# Nanobody substitutions against a Streptomyces allene oxide cyclase barrel-like protein

Target, an allene oxide cyclase barrel-like domain-containing protein from Streptomyces: MSKVTNSGTGDTSGLPELSILDGRHRLAVHGLTIHQDSFTIRYTITPPLPGGDDEASILLFLEAEDDLGRTYSDWGGAFGRSPDGTHTDGSITGQPAVAAGAGEIRARITFLRDGEEFPYALTLPLP

Starting nanobody: QVQLVESGGGLVQAGGSLRLSCAASGFTDPVTESAWFRRAPGKEREFVAYIRMSDGKTEYTDSVKGRFTISRDHAKNTVSLQMNSLRPEDTAVYYCAKLVYDGGWYFNYWGQGTRVTVSA

This is the structural model for those sequences.
């Protein structure tokens, strides 16, 4: 991580936000949860992705590495329209366990829509 | 509990063919999308082929067009990848991915992969 180590607990709310899918949506990261054997990125997408129809076929996958050069693989995810309909809620999980001493996760989240790839880079500070 | 199981990998000489298969088990909801990805040693995972299960629309990465064919069996929620005219650069672990729609949510699942080795 080239950024200053985030020692302030309040700075986790400043996680990345991106314009995605030809600028039609914005993805905002809302959390990075560290588990014993994995980590999970939680995000929202506004306006919501199209859902429940034939035309908005989207796969997401994650590739990640840390600032120590270790790599992480996609372990699955889910997304769906929020209960109030204003956004898409989603999560995606990487494995294995985050390496001890790592300062950041450097993620690439790729949307595959109708066979076309839309890759996006994110840098997520680790506590 | 959902499982994706790839099969059909193995060792083959350049110019040969293999057929990979990906079956889903442990749920009854229809798979809406399927794709194949691959990861060669020392490289990042890359997209290979995609199929939409409802209408059979397909897409392929440029390096496999004309050589690989993805196909579906909608009734069985299975998908296959026919790989012809194989080259050493096709050597990789091949992963199946599937998108399942359930309860207003899309779930993305991955298989553990099947190894393909193409010898010169």
């Amino acid at each position: 991580m080239s950024k200053v180590t985030n020692s302030g607990t309040g700075d986790t709310s400043g996680l990345p936000e991106l314009s995605i899918l030809d600028g039609r949506h914005r993805l905002a990261v809302h959390g990075l949860t560290i588990h014993q054997d994995s980590f999970t990125i939680r995000y929202t997408i506004t306006p919501p992705l199209p859902g429940g129809d034939d035309e908005a076929s989207i796969l997401l996958f994650l590739e990640a590495e840390d600032d120590l050069g270790r790599t992480y693989s996609d372990w699955g995810g889910a997304f769906g329209r929020s209960p109030d309909g204003t956004h898409t809620d989603g999560s995606i999980t990487g494995q294995p366990a985050v390496a001890a001493g790592a300062g950041e996760i450097r993620a690439r989240i790729t949307f595959l829509r109708d066979g076309e790839e839309f890759p996006y880079a994110l840098t997520l500070p680790l506590p | 509990q959902v499982q994706l199981v790839e099969s059909g990998g193995g060792l083959v000489q350049a110019g040969g063919s293999l057929r990979l298969s990906c079956a889903a088990s442990g749920f009854t909801d229809p798979v809406t999308e399927s794709a194949w990805f691959r990861r060669a040693p020392g490289k990042e995972r890359e997209f290979v082929a995609y199929i939409r299960m409802s209408d059979g629309k397909t897409e392929y990465t440029d390096s496999v067009k004309g050589r690989f064919t993805i196909s579906r069996d909608h009734a069985k929620n299975t998908v296959s990848l026919q790989m012809n005219s194989l080259r050493p650069e096709d050597t990789a672990v091949y992963y199946c991915a599937k998108l399942v729609y359930d309860g207003g949510w899309y779930f993305n699942y991955w298989g553990q992969g099947t190894r393909v080795t193409v010898s010169a």

The site lies mostly on the target's strands. It includes hydrophobic L59, F61 and L112, the stretch from G77 to G80, and loops carrying G52, S57 and D114. The nanobody meets it with both CDR loops and framework. Numbering is sequential along each chain and follows no antibody scheme.

All structures here are computer models, and all effects on binding are predicted from them rather than measured. Each mutant is made from, and compared with, the current lead, the best design so far.

## CDR3 and CDR2 along target S57–L59 and G77–G80

Problem: In the nanobody's CDR3, L99 rests against target L59. What does L99Q do?

Solution: Predicted binding is improved, and this mutant becomes the current lead. Q99 still touches L59 and adds a hydrogen bond to the backbone of target I58. Its amide probably satisfies a polar group that leucine cannot.

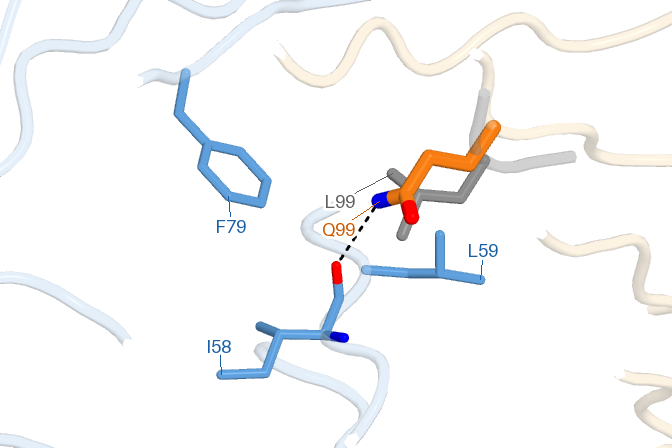
L99Q, with the old side chain in gray, the new one in orange, and target I58, L59 and F79 in blue. Here and below, any dashes link polar atoms that lie close in one sampled model; some don't hold up in repeat predictions, and the text doesn't count them.

Problem: CDR3 residue W105 lies across target A78, F79, G80 and D89. How does W105N fare?

Solution: The calculation disfavors it, so W105 stays. The model cannot place the mutant reliably. Asparagine is probably too small and polar to cover the surface beneath the indole ring.

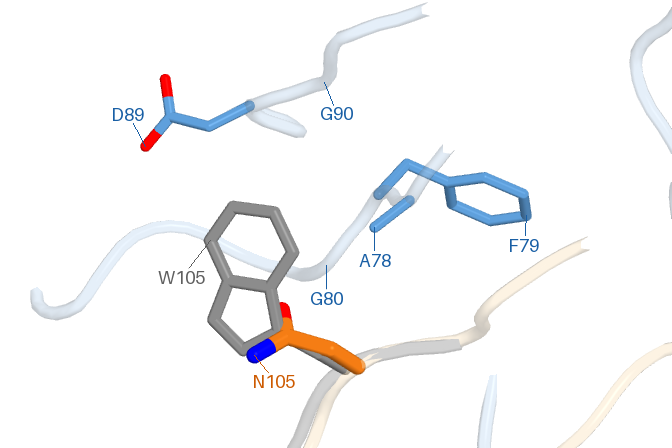
W105N beside target A78, F79, G80 and D89.

Problem: Y50, in CDR2, touches target S57 and hydrogen-bonds to it. What happens when Y50F removes the hydroxyl?

Solution: Predicted binding is essentially unchanged, and the lead keeps Y50. F50 touches S57 without the hydrogen bond, while framework R45 gains contact with target E63 and framework F47 gains a backbone hydrogen bond to target E117. The lost bond may be worth little, or these gains may offset it.

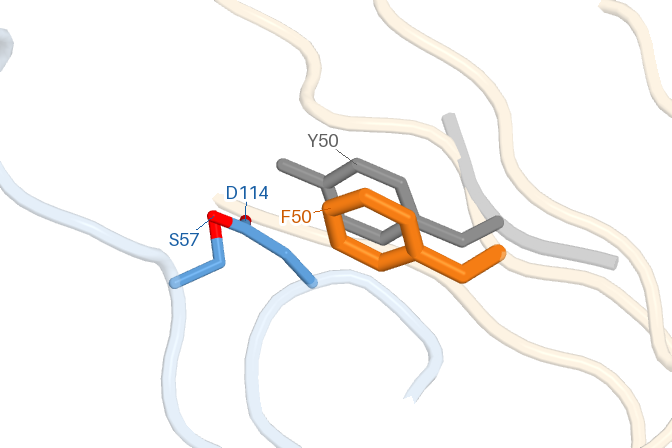
Y50F with target S57 and D114.

Problem: CDR3 residue Y106 sits against target F79, pairs with it backbone to backbone, and hydrogen-bonds to the backbone of target G52. What follows from Y106G?

Solution: By the model, this mutant is far less likely to bind, and it is set aside. No dependable binding arrangement emerges. Glycine removes the ring and loosens the backbone, which may also unsettle the pairing with F79.

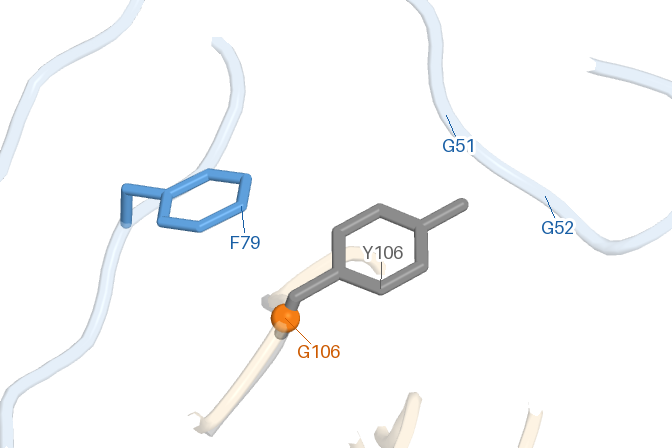
Y106G near target G51, G52 and F79.

Problem: N108, in CDR3, shares a backbone hydrogen bond with target G77. What is the effect of N108V?

Solution: The calculation has no clear preference, so N108 remains. V108 keeps the bond and touches target L59, but nanobody Q99 loses its hydrogen bond to target I58. The gain and loss may cancel.

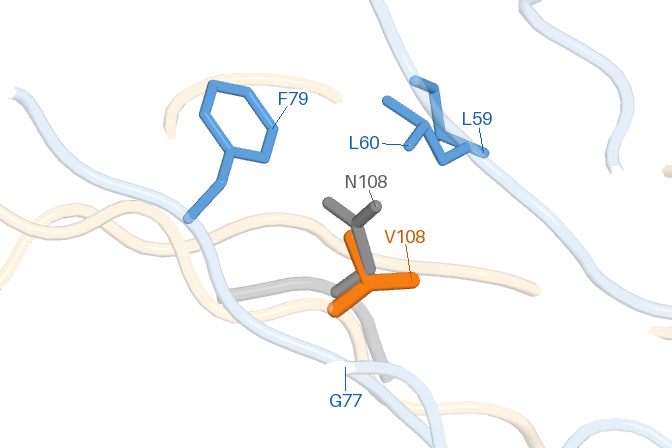
N108V with target L59, G77 and F79.

Problem: How does W105S compare with the tryptophan that spans target A78, F79, G80 and D89?

Solution: Predicted binding is reduced, and the substitution is dropped. The mutant's placement is uncertain, but serine, like asparagine, presumably offers too little surface to replace the ring.

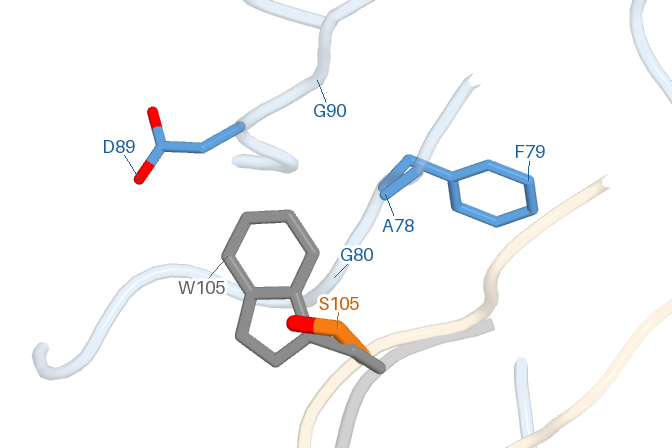
W105S beside target A78, F79, G80 and D89.

Problem: Nanobody N108 meets target G77 through its backbone. Does N108T change the prediction?

Solution: The calculation favors it, making L99Q+N108T the current lead. T108 forms the same backbone bond, so the contacts do not explain the gain. Threonine's branching suits an extended backbone, but valine shares that shape and brings no benefit, so the hydroxyl may also matter.

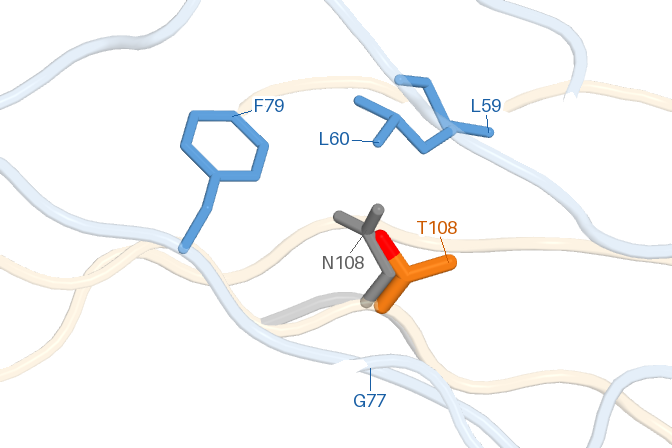
N108T with target L59, G77 and F79.

## CDR3 near target A56–I58

Problem: Nanobody Q99 hydrogen-bonds to the backbone of target I58. With T108 in place, what does the reversal Q99L do?

Solution: Predicted binding is greatly reduced, so Q99 is retained. Leucine only grazes I58, although nanobody Y106 gains contact with target G51. Both directions of this exchange suggest that the position benefits from a polar group that reaches the target's backbone.

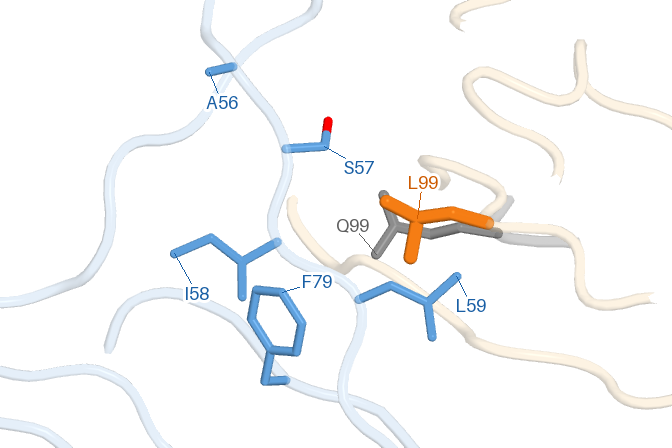
Q99L among target A56, S57, I58 and L59.

Problem: Y101, in CDR3, has no consistent contact with the target. What comes of Y101I?

Solution: The calculation strongly disfavors it, and Y101 stays. The model finds no convincing fit for the mutant, and direct contacts do not account for the loss.

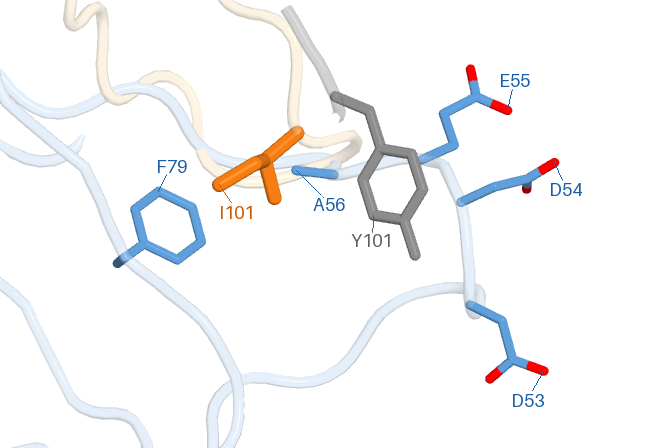
Y101I laid onto the current lead's pose, near target D53, D54, E55 and A56.

Problem: Y101H puts a smaller, polar ring at the same position, where tyrosine has no steady target partner. How does it fare?

Solution: This mutant is also far less likely to bind, by the model, and is discarded. Its binding geometry is unresolved. Since neither isoleucine nor histidine replaces it, tyrosine may help hold CDR3 in shape.

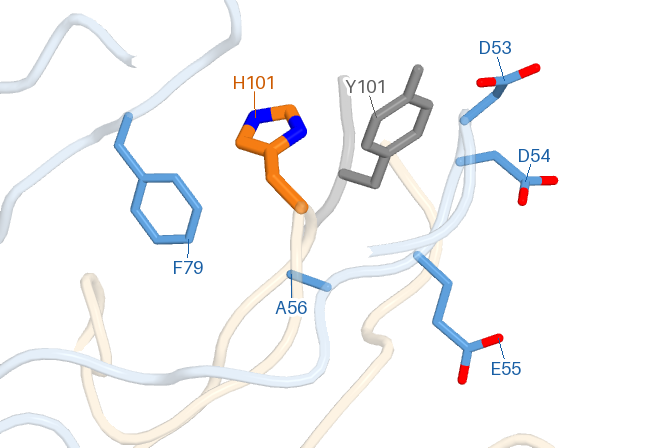
Y101H laid onto the current lead's pose, near target D53, D54, E55 and A56.

## CDR3 and CDR1 over the target's strands

Problem: CDR3 residue F107 leans on target A78. What does adding a hydroxyl through F107Y do?

Solution: Predicted binding stays about level, and the lead keeps F107. Y107 touches A78 too, suggesting that the ring does the work and the hydroxyl adds little.

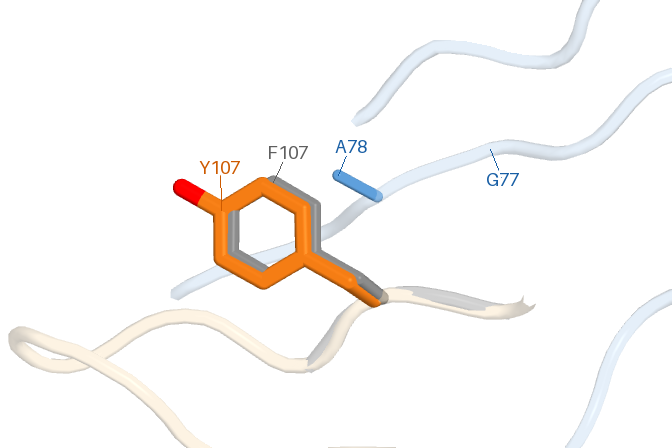
F107Y beside target G77 and A78.

Problem: A35, in CDR1, makes no lasting target contact. What happens with the much larger side chain of A35W?

Solution: The mutant is about as likely to bind, by the model, and is not carried forward. W35 reaches target L59, but nanobody R52 loses its salt bridge to target D114. Nanobody E59 also leaves target G115, and nanobody Y106 loses its bond to target G52. The added bulk may shift the interface enough to cancel its own benefit.

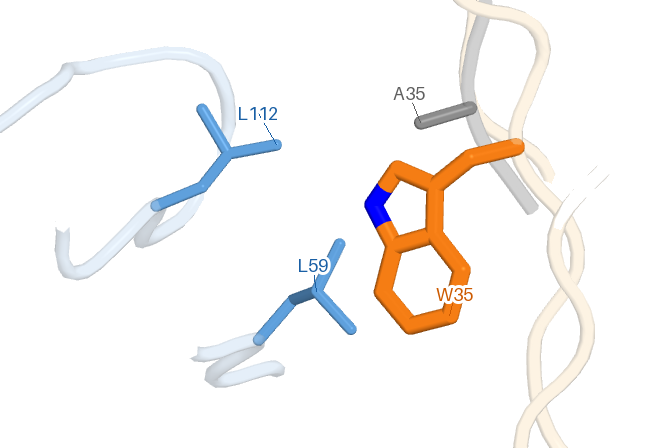
A35W with target L59 and L112.

Problem: Nanobody Y106 bonds to the backbones of target G52 and F79 and lies against F79. What is the result of Y106P?

Solution: Predicted binding is sharply reduced, so Y106 remains. The modelled complex is too uncertain to assign contacts. Proline lacks both the aromatic ring and a backbone NH, so it probably compromises packing and backbone pairing together.

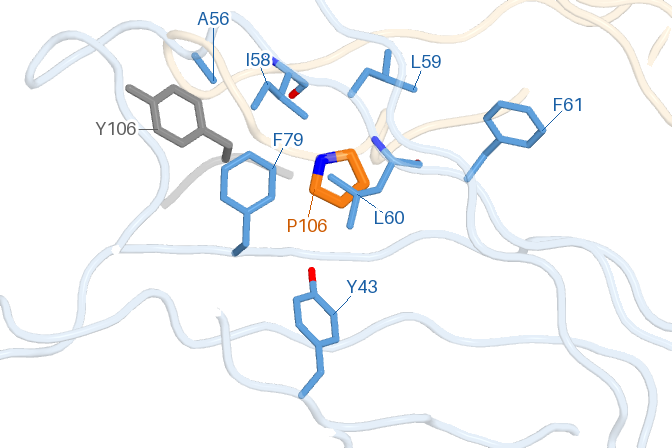
Y106P laid onto the current lead's pose, with target I58, L59, F61 and F79.

Problem: Y106R places a long, charged side chain where tyrosine meets target G52 and F79. How does the model respond?

Solution: It is heavily disfavored by the calculation, and the lead stands. Again no reliable arrangement appears. Arginine can still make ordinary backbone bonds, so the glycine, proline and arginine mutants together point to a need for the tyrosine side chain itself.

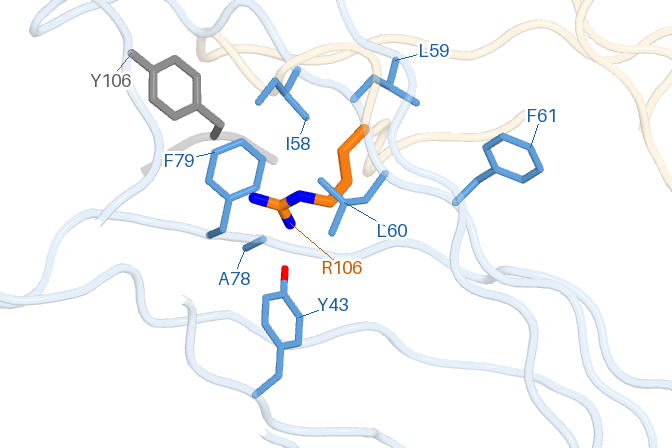
Y106R laid onto the current lead's pose, with target L59, F61, A78 and F79.

Problem: Nanobody W105 covers target A78, F79, G80 and D89. What does the branched side chain of W105T do here?

Solution: The model rates this mutant less likely to bind, and W105 is kept. T105 touches A78 and F79 but no longer reaches G80 or D89. As with asparagine and serine, lost coverage is the likely cost.

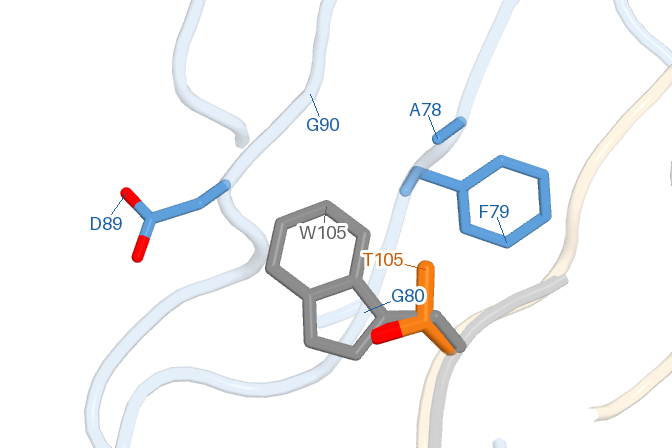
W105T beside target A78, F79, G80 and D89.

## CDR1 and CDR2 by the target's E55–S57 loop

Problem: E33, in CDR1, touches target S57 and hydrogen-bonds to its backbone. What is the effect of E33L?

Solution: Predicted binding is improved, and E33L joins the current lead. L33 trades S57 for contact with target L59. Elsewhere, nanobody F47 gains a backbone hydrogen bond to target E117, and nanobody E59 meets target D114, which loses its salt bridge with nanobody R52. Leucine probably suits hydrophobic L59, and removing a negative charge near an acidic target loop may also help.

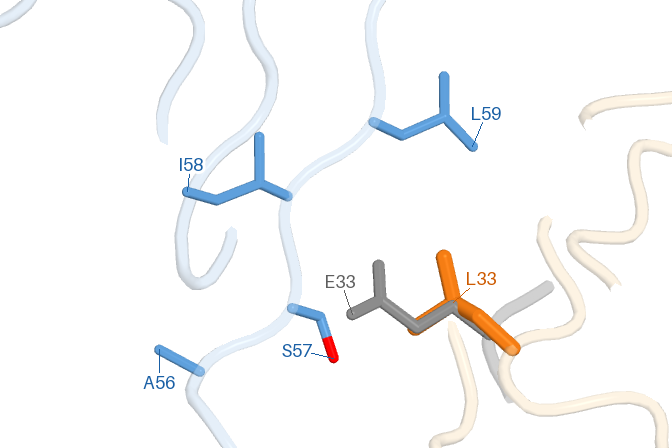
E33L among target A56, S57, I58 and L59.

Problem: S54, in CDR2, has no regular partner on the target. What does S54I do?

Solution: Predicted binding is effectively unchanged, so S54 stays. Isoleucine finds no steady contact either, which probably explains why the exchange matters so little.

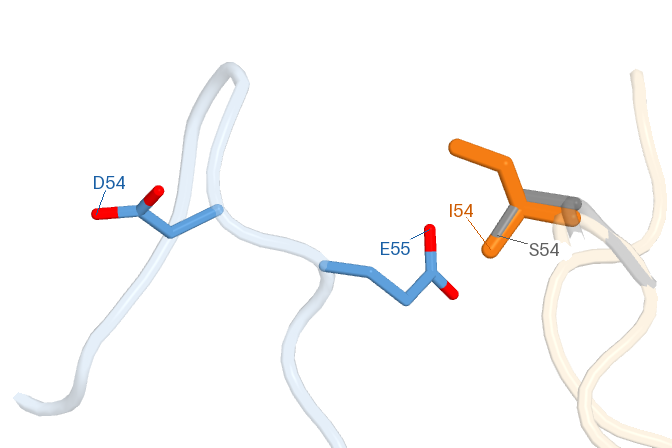
S54I near target D54 and E55.

## The whole interface

The best design overall is E33L+L99Q+N108T, which the calculation favors over the start by a wide margin. Its interface is modelled with confidence.

Final nanobody: QVQLVESGGGLVQAGGSLRLSCAASGFTDPVTLSAWFRRAPGKEREFVAYIRMSDGKTEYTDSVKGRFTISRDHAKNTVSLQMNSLRPEDTAVYYCAKQVYDGGWYFTYWGQGTRVTVSA

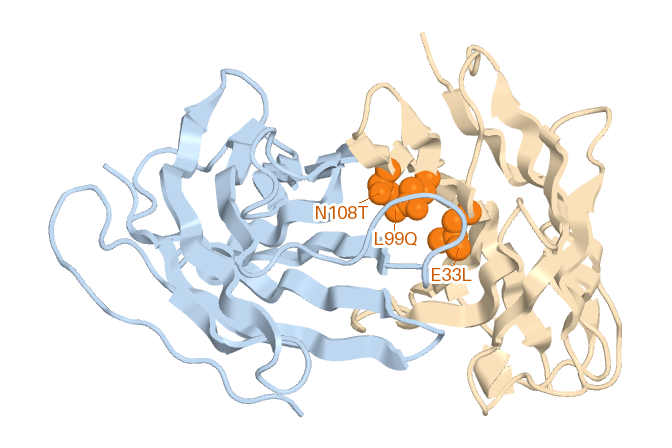
The final complex, with the target in pale blue, the nanobody in pale orange, and side chains that differ from the start as orange spheres.

The predictions favor a CDR3 whose backbone pairs with target F79 and G77 through positions 106 and 108. They prefer a broad tryptophan at 105, tyrosine at 106 and threonine at 108, while phenylalanine and tyrosine serve about equally at 107. Around target I58 and L59, they favor matched chemistry: polar Q99 for the backbone of I58, and hydrophobic L33 against L59.

The framework completes the modelled interface, although no mutant tests it. Nanobody F37 and W110 lie against target F61, and nanobody F47 against target L112. Nanobody R39 and R45 form salt bridges with target E63, as nanobody E44 does with target R108.

Extra hydrophobic bulk at nanobody position 35 or 54 brings no predicted gain. The predictions argue against shrinking W105, returning Q99 to leucine, or replacing Y106 or Y101, even though Y101 has no steady contact with the target.